# Editing a minibinder against a marine sediment diphosphohydrolase domain

The starting design is a 63-residue minibinder that rests two helices against its target, a dATP/dGTP diphosphohydrolase N-terminal domain-containing protein from a marine sediment metagenome. All structures and binding outcomes here are computed predictions, not assay measurements.

Target sequence: MKPSKVLTKAAKLLTQKTWCTGCAAARADGYGVDPNDRWAAHWCLLGACCKILDLERPYQLPKDLLSYIIEGICDVEPNIMGWDLGTNPSPSDYTKVIGSWNDYQVSYKDIRGALLAAVQHAERDESHE

Starting design: PDRFLRMFRRILKMARAAKGDKAKQEELLKAAEDLAKKISPSSLSKEEIEAEIKKTREEVAKQ

The predicted pose of the binder on its target:
């Protein structure tokens, strides 16, 4: 699945009601579960991508996908670049920064903004392949 | 392509476009400095990076 398609599907999955903080995914009662669990009802940004890709853990996400997400976050909150991402980030390094940023948000607004910007970046690259 | 370099140049462009909002411009310039630390030396040398930041700071100061 192309990065732009994953990000578009994640942006459709996440709403003010389905978005969460503090874990990659949770049941309706707030109990933390894997993103691909059949009872998952809420997801963070990374958990939504895991759900779309049928993955259990955020660090399993492709590095290029994680890079587009960081790029999208940077468009809505450039201060993310001051966070400890490192010079050659691993998938785990990306997921730590993205997960922390997700958990800092008080509402879904900037999560959606970052996802839509990430879609545009991925589509731009894919159109030149 | 080096994604940090692409992000760096976009942030500098955003700083130039934020005319009239000096606090936002400084925030963006500081973000560019943080990004610069992540750019591969094979993509853009430290001297070239510093020159792009300096040029943008000068342009912003004239607005």
């Amino acid at each position: 699945m192309k990065p732009s398609k994953v990000l578009t599907k994640a942006a459709k999955l996440l709403t003010q009601k389905t978005w969460c903080t503090g874990c990659a995914a949770a049941r309706a009662d707030g109990y933390g579960v894997d993103p691909n669990d059949r009872w998952a009802a809420h997801w963070c940004l990374l958990g939504a991508c895991c759900k779309i890709l049928d993955l259990e853990r955020p660090y399993q996400l492709p590095k290029d996908l994680l890079s587009y997400i960081i790029e999208g976050i940077c468009d809505v909150e450039p201060n993310i670049m001051g966070w400890d991402l490192g010079t050659n980030p691993s998938p785990s390094d990306y997921t730590k920064v993205i997960g922390s940023w997700n958990d800092y948000q008080v509402s879904y607004k900037d999560i959606r903004g970052a996802l839509l910007a990430a879609v545009q970046h991925a589509e731009r690259d894919e159109s030149h392949e | 392509p080096d994604r940090f370099l692409r992000m760096f140049r976009r942030i500098l462009k955003m700083a130039r476009a934020a005319k009239g909002d000096k606090a936002k411009q400084e925030e963006l310039l500081k973000a560019a400095e943080d990004l610069a630390k992540k750019i591969s030396p094979s993509s853009l040398s430290k001297e070239e990076i510093e020159a792009e930041i300096k040029k943008t700071r000068e342009e912003v100061a004239k607005q």

On binder helix 1, R3 lies against target S67 and Y68, and F4 against the target loop residues L85 and P89. The binder's R6 and R10 pair with acidic side chains, while its M7 and I11 cover a largely nonpolar patch around target C74. From helix 2, binder E27, L28, A31, D34, L35 and K38 follow the target surface from P78 to L85.

Each design is made from the current lead and compared with it, beginning with the starting design.

## 1. F4L + M14L

With F4L + M14L, predicted affinity decreases sharply. In the current lead, the ring of binder F4 rests on target L85 and P89, while binder M14 only grazes target D75 and P78. The edited binder cannot be placed reliably, so its contacts are unknown. Leucine may be too small to replace the ring, though the two edits are not tested separately.

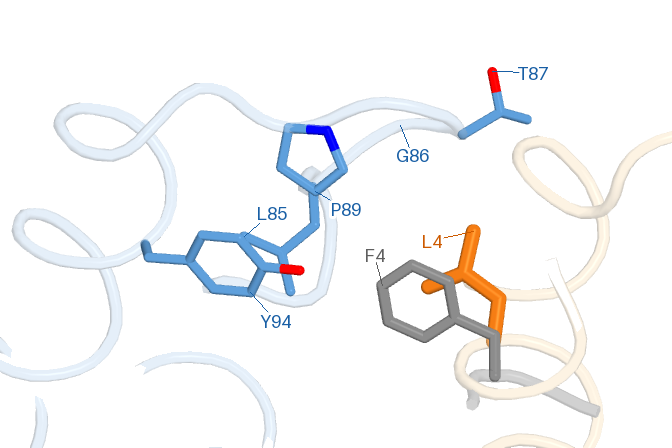
Binder edit F4L near target L85 and P89, with the old side chain gray, the new one orange and target residues blue. Throughout, dashed lines are the polar contacts of just the one model drawn; the text goes by what most predictions agree on, which may be fewer bonds.

## 2. E27Y + D34Q

E27Y + D34Q, both on helix 2, is expected to hurt binding. Beforehand, binder E27 hydrogen-bonds to target N79, and binder D34 lies against target M81 and G82. No dependable arrangement emerges afterward. Both replacements are larger and may fit these spots less well, but either could be responsible.

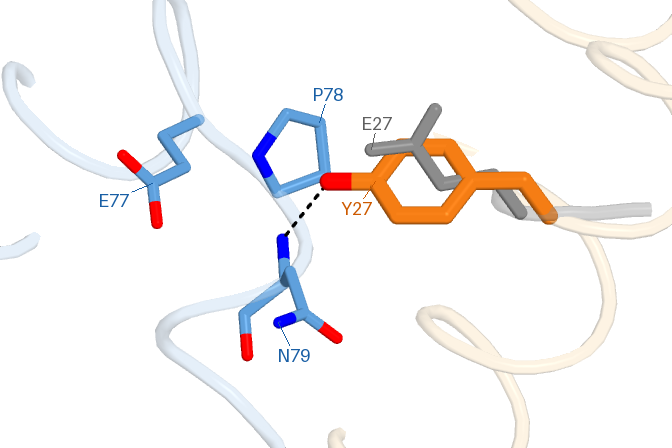
Binder edit E27Y beside target E77, P78 and N79.

## 3. F4S + A31R

F4S + A31R makes the modelled interaction much weaker, and leaves the binder's position uncertain. Serine offers little to replace the ring that meets the target loop. Arginine puts a long, charged side chain where the binder's small A31 sits against target P78. Lost nonpolar contact and crowding are both plausible causes.

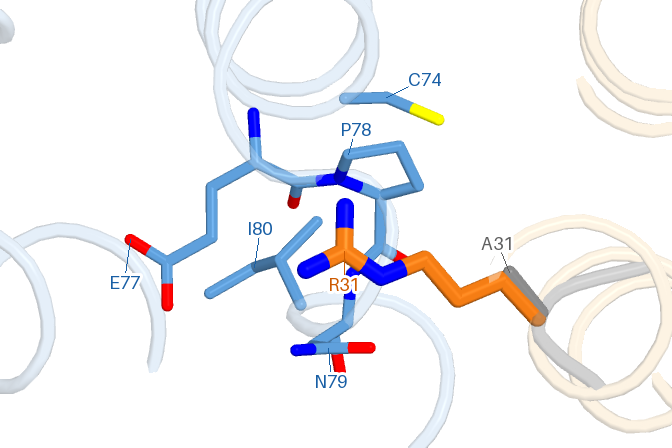
Binder edit A31R near target P78 and N79, laid onto the earlier design's pose.

## 4. I11L

Computed binding goes up with I11L. This helix 1 residue touches target C74 and P78 both before and after, so the contacts alone do not explain the gain. Leucine branches farther from the backbone than isoleucine and generally suits a helix better, which may improve the fit or steady the helix. This design becomes the current lead.

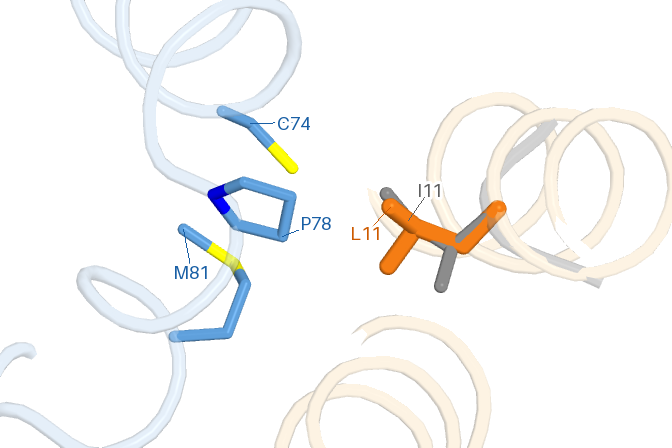
Binder edit I11L beside target C74, P78 and M81.

## 5. R6H + K24M

R6H + K24M brings a large decrease in predicted affinity. Binder R6 forms salt bridges with target E71 and D125, despite the like charge of target R124 nearby, whereas binder K24 hardly reaches target P78. The new contacts are unresolved. Histidine is shorter than arginine and mostly neutral, so lost charge pairing is the likelier cause, although K24M may contribute.

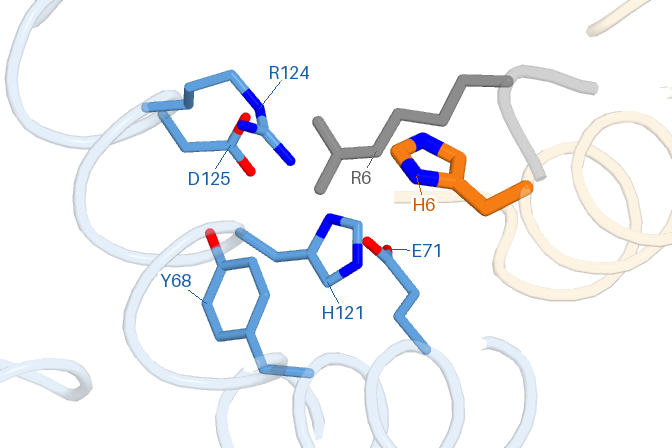
Binder edit R6H among target E71, R124 and D125.

## 6. D34P + K37Y

Under D34P + K37Y, computed binding goes down. Binder P34 keeps the contact with target M81 and G82, and binder Y37 just brushes target T87, as the lysine does. Farther along, however, binder E27 loses its hydrogen bond and packing with target N79. Proline tends to distort helices, so a shift in helix 2 could explain that distant loss.

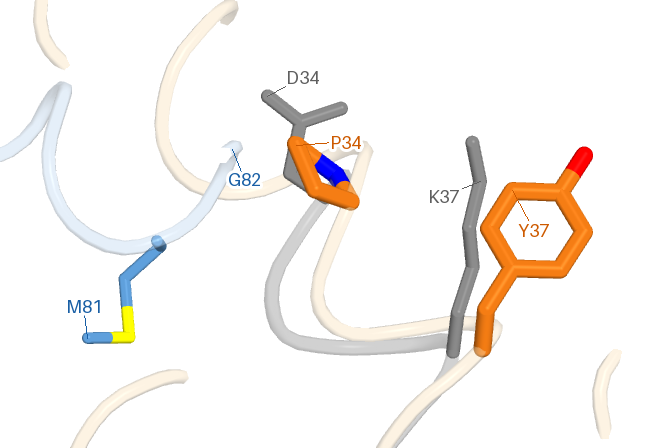
Binder edits D34P + K37Y with target M81 and G82.

## 7. L11I + E27L

The modelled interaction gets far weaker with L11I + E27L, and no trustworthy placement is found. The first edit undoes design 4. The second removes the binder side chain that hydrogen-bonds to target N79. Since this loss is larger than the gain in design 4, a nonpolar residue at binder position 27 probably carries a cost too.

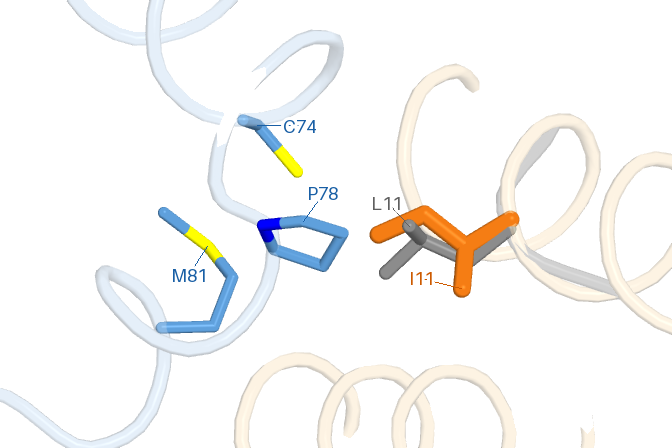
Binder edit L11I near target C74, P78 and M81, superimposed on the earlier design's pose.

## 8. R6N + K24M

R6N + K24M is expected to hurt binding badly. As in design 5, the complex is too uncertain to read. Asparagine can form hydrogen bonds, but lacks the charge and reach that let binder R6 bridge target E71 and D125. Both results suggest a need for arginine, yet both designs include K24M, so neither isolates it.

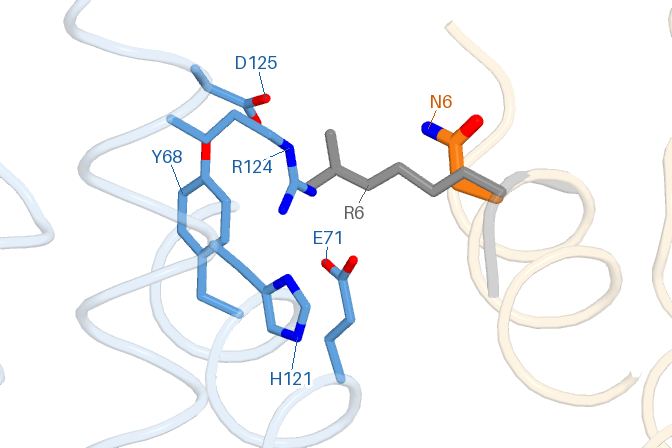
Binder edit R6N near target E71, R124 and D125, laid onto the earlier design's pose.

## 9. F4Y

F4Y alone sends computed binding steeply down. Tyrosine keeps the ring that rests on target L85 and P89 and adds only a hydroxyl, yet the binder no longer settles convincingly on the target. The site may lack room for that group, or a partner for it. An aromatic ring is evidently not enough.

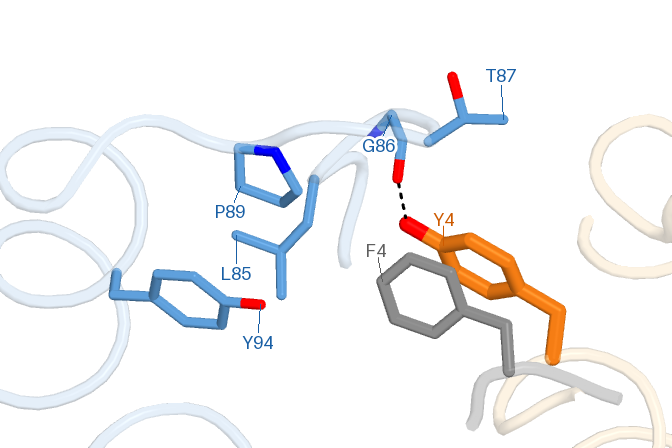
Binder edit F4Y beside target L85, P89 and Y94.

## 10. F4M + L11I

Predicted affinity decreases greatly with F4M + L11I, and the new contacts cannot be assigned. Methionine is nonpolar, but its flexible chain may be a poor substitute for a flat ring against the target loop. Reverting binder L11, next to target C74 and P78, probably accounts for part of the loss.

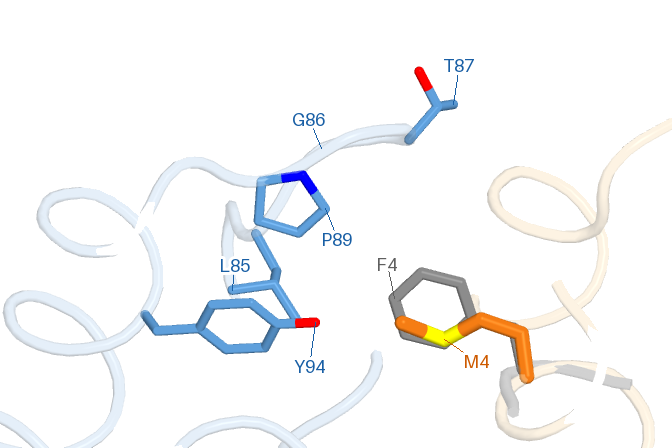
Binder edit F4M beside target L85, P89 and Y94.

## 11. F4H

With F4H, the modelled interaction becomes much weaker. Histidine brings a smaller, more polar ring to the position facing target L85 and P89, and no reliable bound structure results. Together with F4Y, this suggests that the loop favors both the shape and the nonpolar character of phenylalanine.

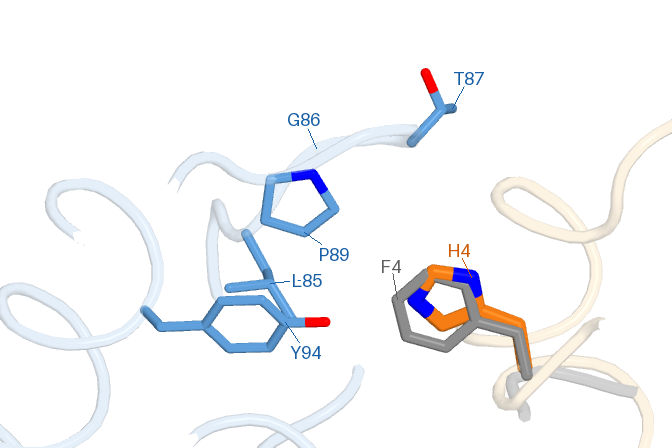
Binder edit F4H near target L85 and P89, superimposed on the earlier design's pose.

## 12. M7I + E27Q

M7I + E27Q decreases predicted affinity. Binder M7 spans target I70, E71, C74 and M81, but the shorter isoleucine reaches only E71 and C74. Binder Q27 lies against target P78 and N79 without the glutamate's hydrogen bond. Elsewhere, binder D34 loses touch with target M81, while binder K38 gains contact with target T87. Thinner nonpolar packing, the missing hydrogen bond or both could explain the decline.

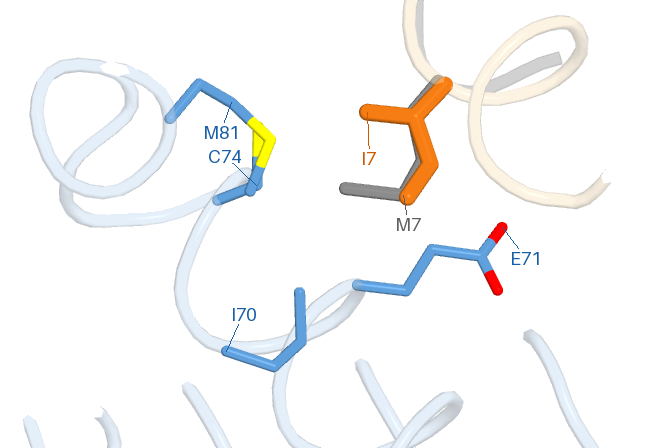
Binder edit M7I among target I70, E71, C74 and M81.

## 13. A31L

A31L by itself is expected to hurt binding severely. The binder alanine's methyl group already touches target P78, and with leucine there the binder has no well-defined position. The likely reason is space: where two helices approach closely, a larger side chain can hold them apart, even when it is suitably nonpolar.

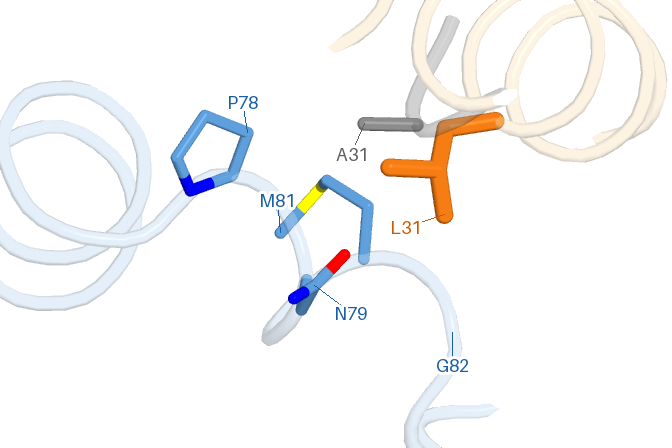
Binder edit A31L beside target P78, N79, M81 and G82.

## 14. R10F

Computed binding goes down sharply with R10F. Binder R10 makes a salt bridge with target D75 and lies along target H121. Where phenylalanine would sit is unclear. It might still pack against a histidine, but it cannot pair with aspartate, so the lost charge is a reasonable explanation.

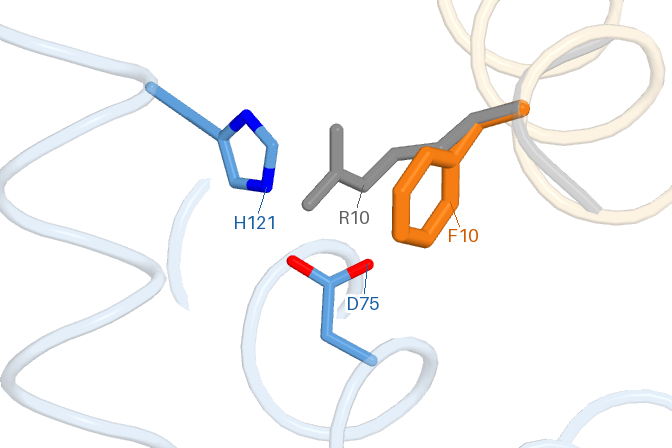
Binder edit R10F near target D75 and H121, laid onto the earlier design's pose.

## 15. M14R + D34N

M14R + D34N makes the modelled interaction stronger. Where binder M14 only skims target D75, R14 hydrogen-bonds to that residue's backbone. Binder N34 keeps the aspartate's contact with target M81 and G82. Meanwhile, binder R3 loses its hydrogen bond to target Y68, and binder R10 loses packing on target D75 while keeping the salt bridge.

The new hydrogen bond may drive the gain, but both edits also make the binder more positive, which could suit the acidic side of this site. Both join I11L in the current lead.

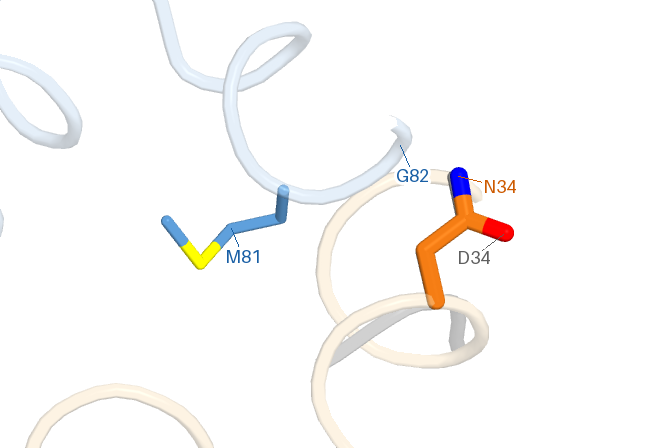
Binder edit D34N beside target M81 and G82.

## 16. A17E + L35A

Predicted affinity increases with A17E + L35A. Binder position 17 has no consistent target contact as either residue, and binder A35 still touches target M81, as the leucine does. Binder R3 regains its hydrogen bond to target Y68, and binder R10 is no longer close to the positive target R124. A smaller residue at position 35 may let the helices settle differently, or the glutamate may stabilize helix 1, but the contacts do not decide this. Both edits are carried forward.

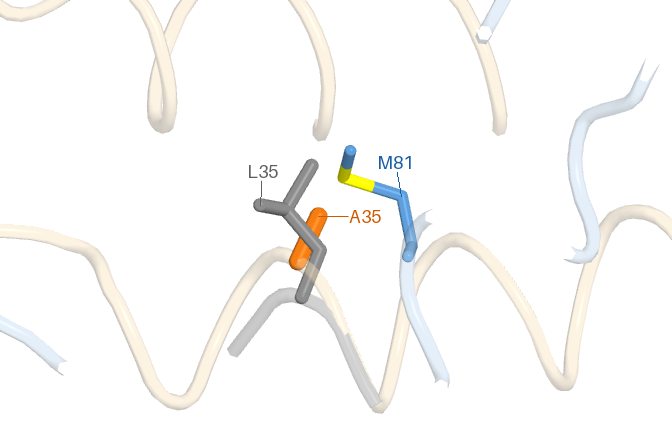
Binder edit L35A beside target M81.

## 17. A31M + K38S

With A31M + K38S, computed binding falls a long way. In the current lead, binder K38 hydrogen-bonds to the backbone of target M81 and rests on target L85, and serine is probably too short to do either. Methionine adds bulk facing target P78, which design 13 suggests could be enough to cause the loss. The new arrangement is uncertain, so the separate cost of K38S remains unknown.

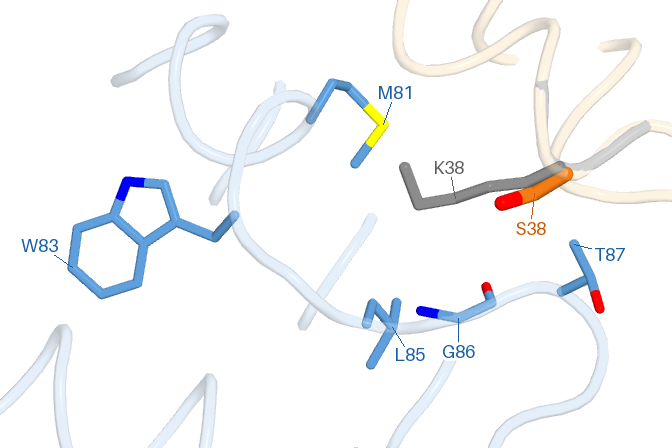
Binder edit K38S near target M81, W83 and L85, superimposed on the earlier design's pose.

## The final design

The best design overall is design 16, which carries I11L + M14R + A17E + D34N + L35A. Its predicted binding is much stronger than that of the starting design, and its interface is modelled with confidence.

Final sequence: PDRFLRMFRRLLKRAREAKGDKAKQEELLKAAENAAKKISPSSLSKEEIEAEIKKTREEVAKQ

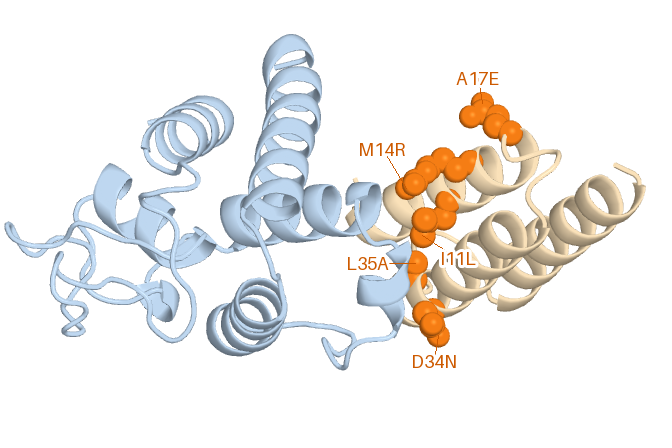
The whole final complex, with the target pale blue, the binder pale orange and side chains that differ from the start as orange spheres.

## What this target wants from a binder

The predictions favor a closely fitted nonpolar center on helix 1. In the final design, binder F4 meets target M81 and L85, binder M7 stretches from target I70 to M81, and binder L11 covers target C74 and P78. Every design that replaces F4 fares much worse, including the single edits to tyrosine and histidine. Leucine is preferred to isoleucine at position 11, while the case for M7 rests on a paired edit.

Beside that center, the predictions favor arginines: binder R6 for target E71 and D125, and binder R10 and R14 for the side chain and backbone of target D75, respectively. Only R10 is tested alone. Binder R3, never edited, hydrogen-bonds to target S67, Y68 and the backbone of D64.

On helix 2, the favored pattern is a small A31 against target P78, with binder L28 alongside, and compact N34 and A35 against target M81. Keeping binder E27 beside target N79 and the long K38 within reach of the target backbone also looks preferable, though that evidence comes from combined edits.

The predictions argue against replacing the binder's phenylalanine, adding bulk at position 31 or removing the arginines that form salt bridges, and more tentatively against proline within helix 2.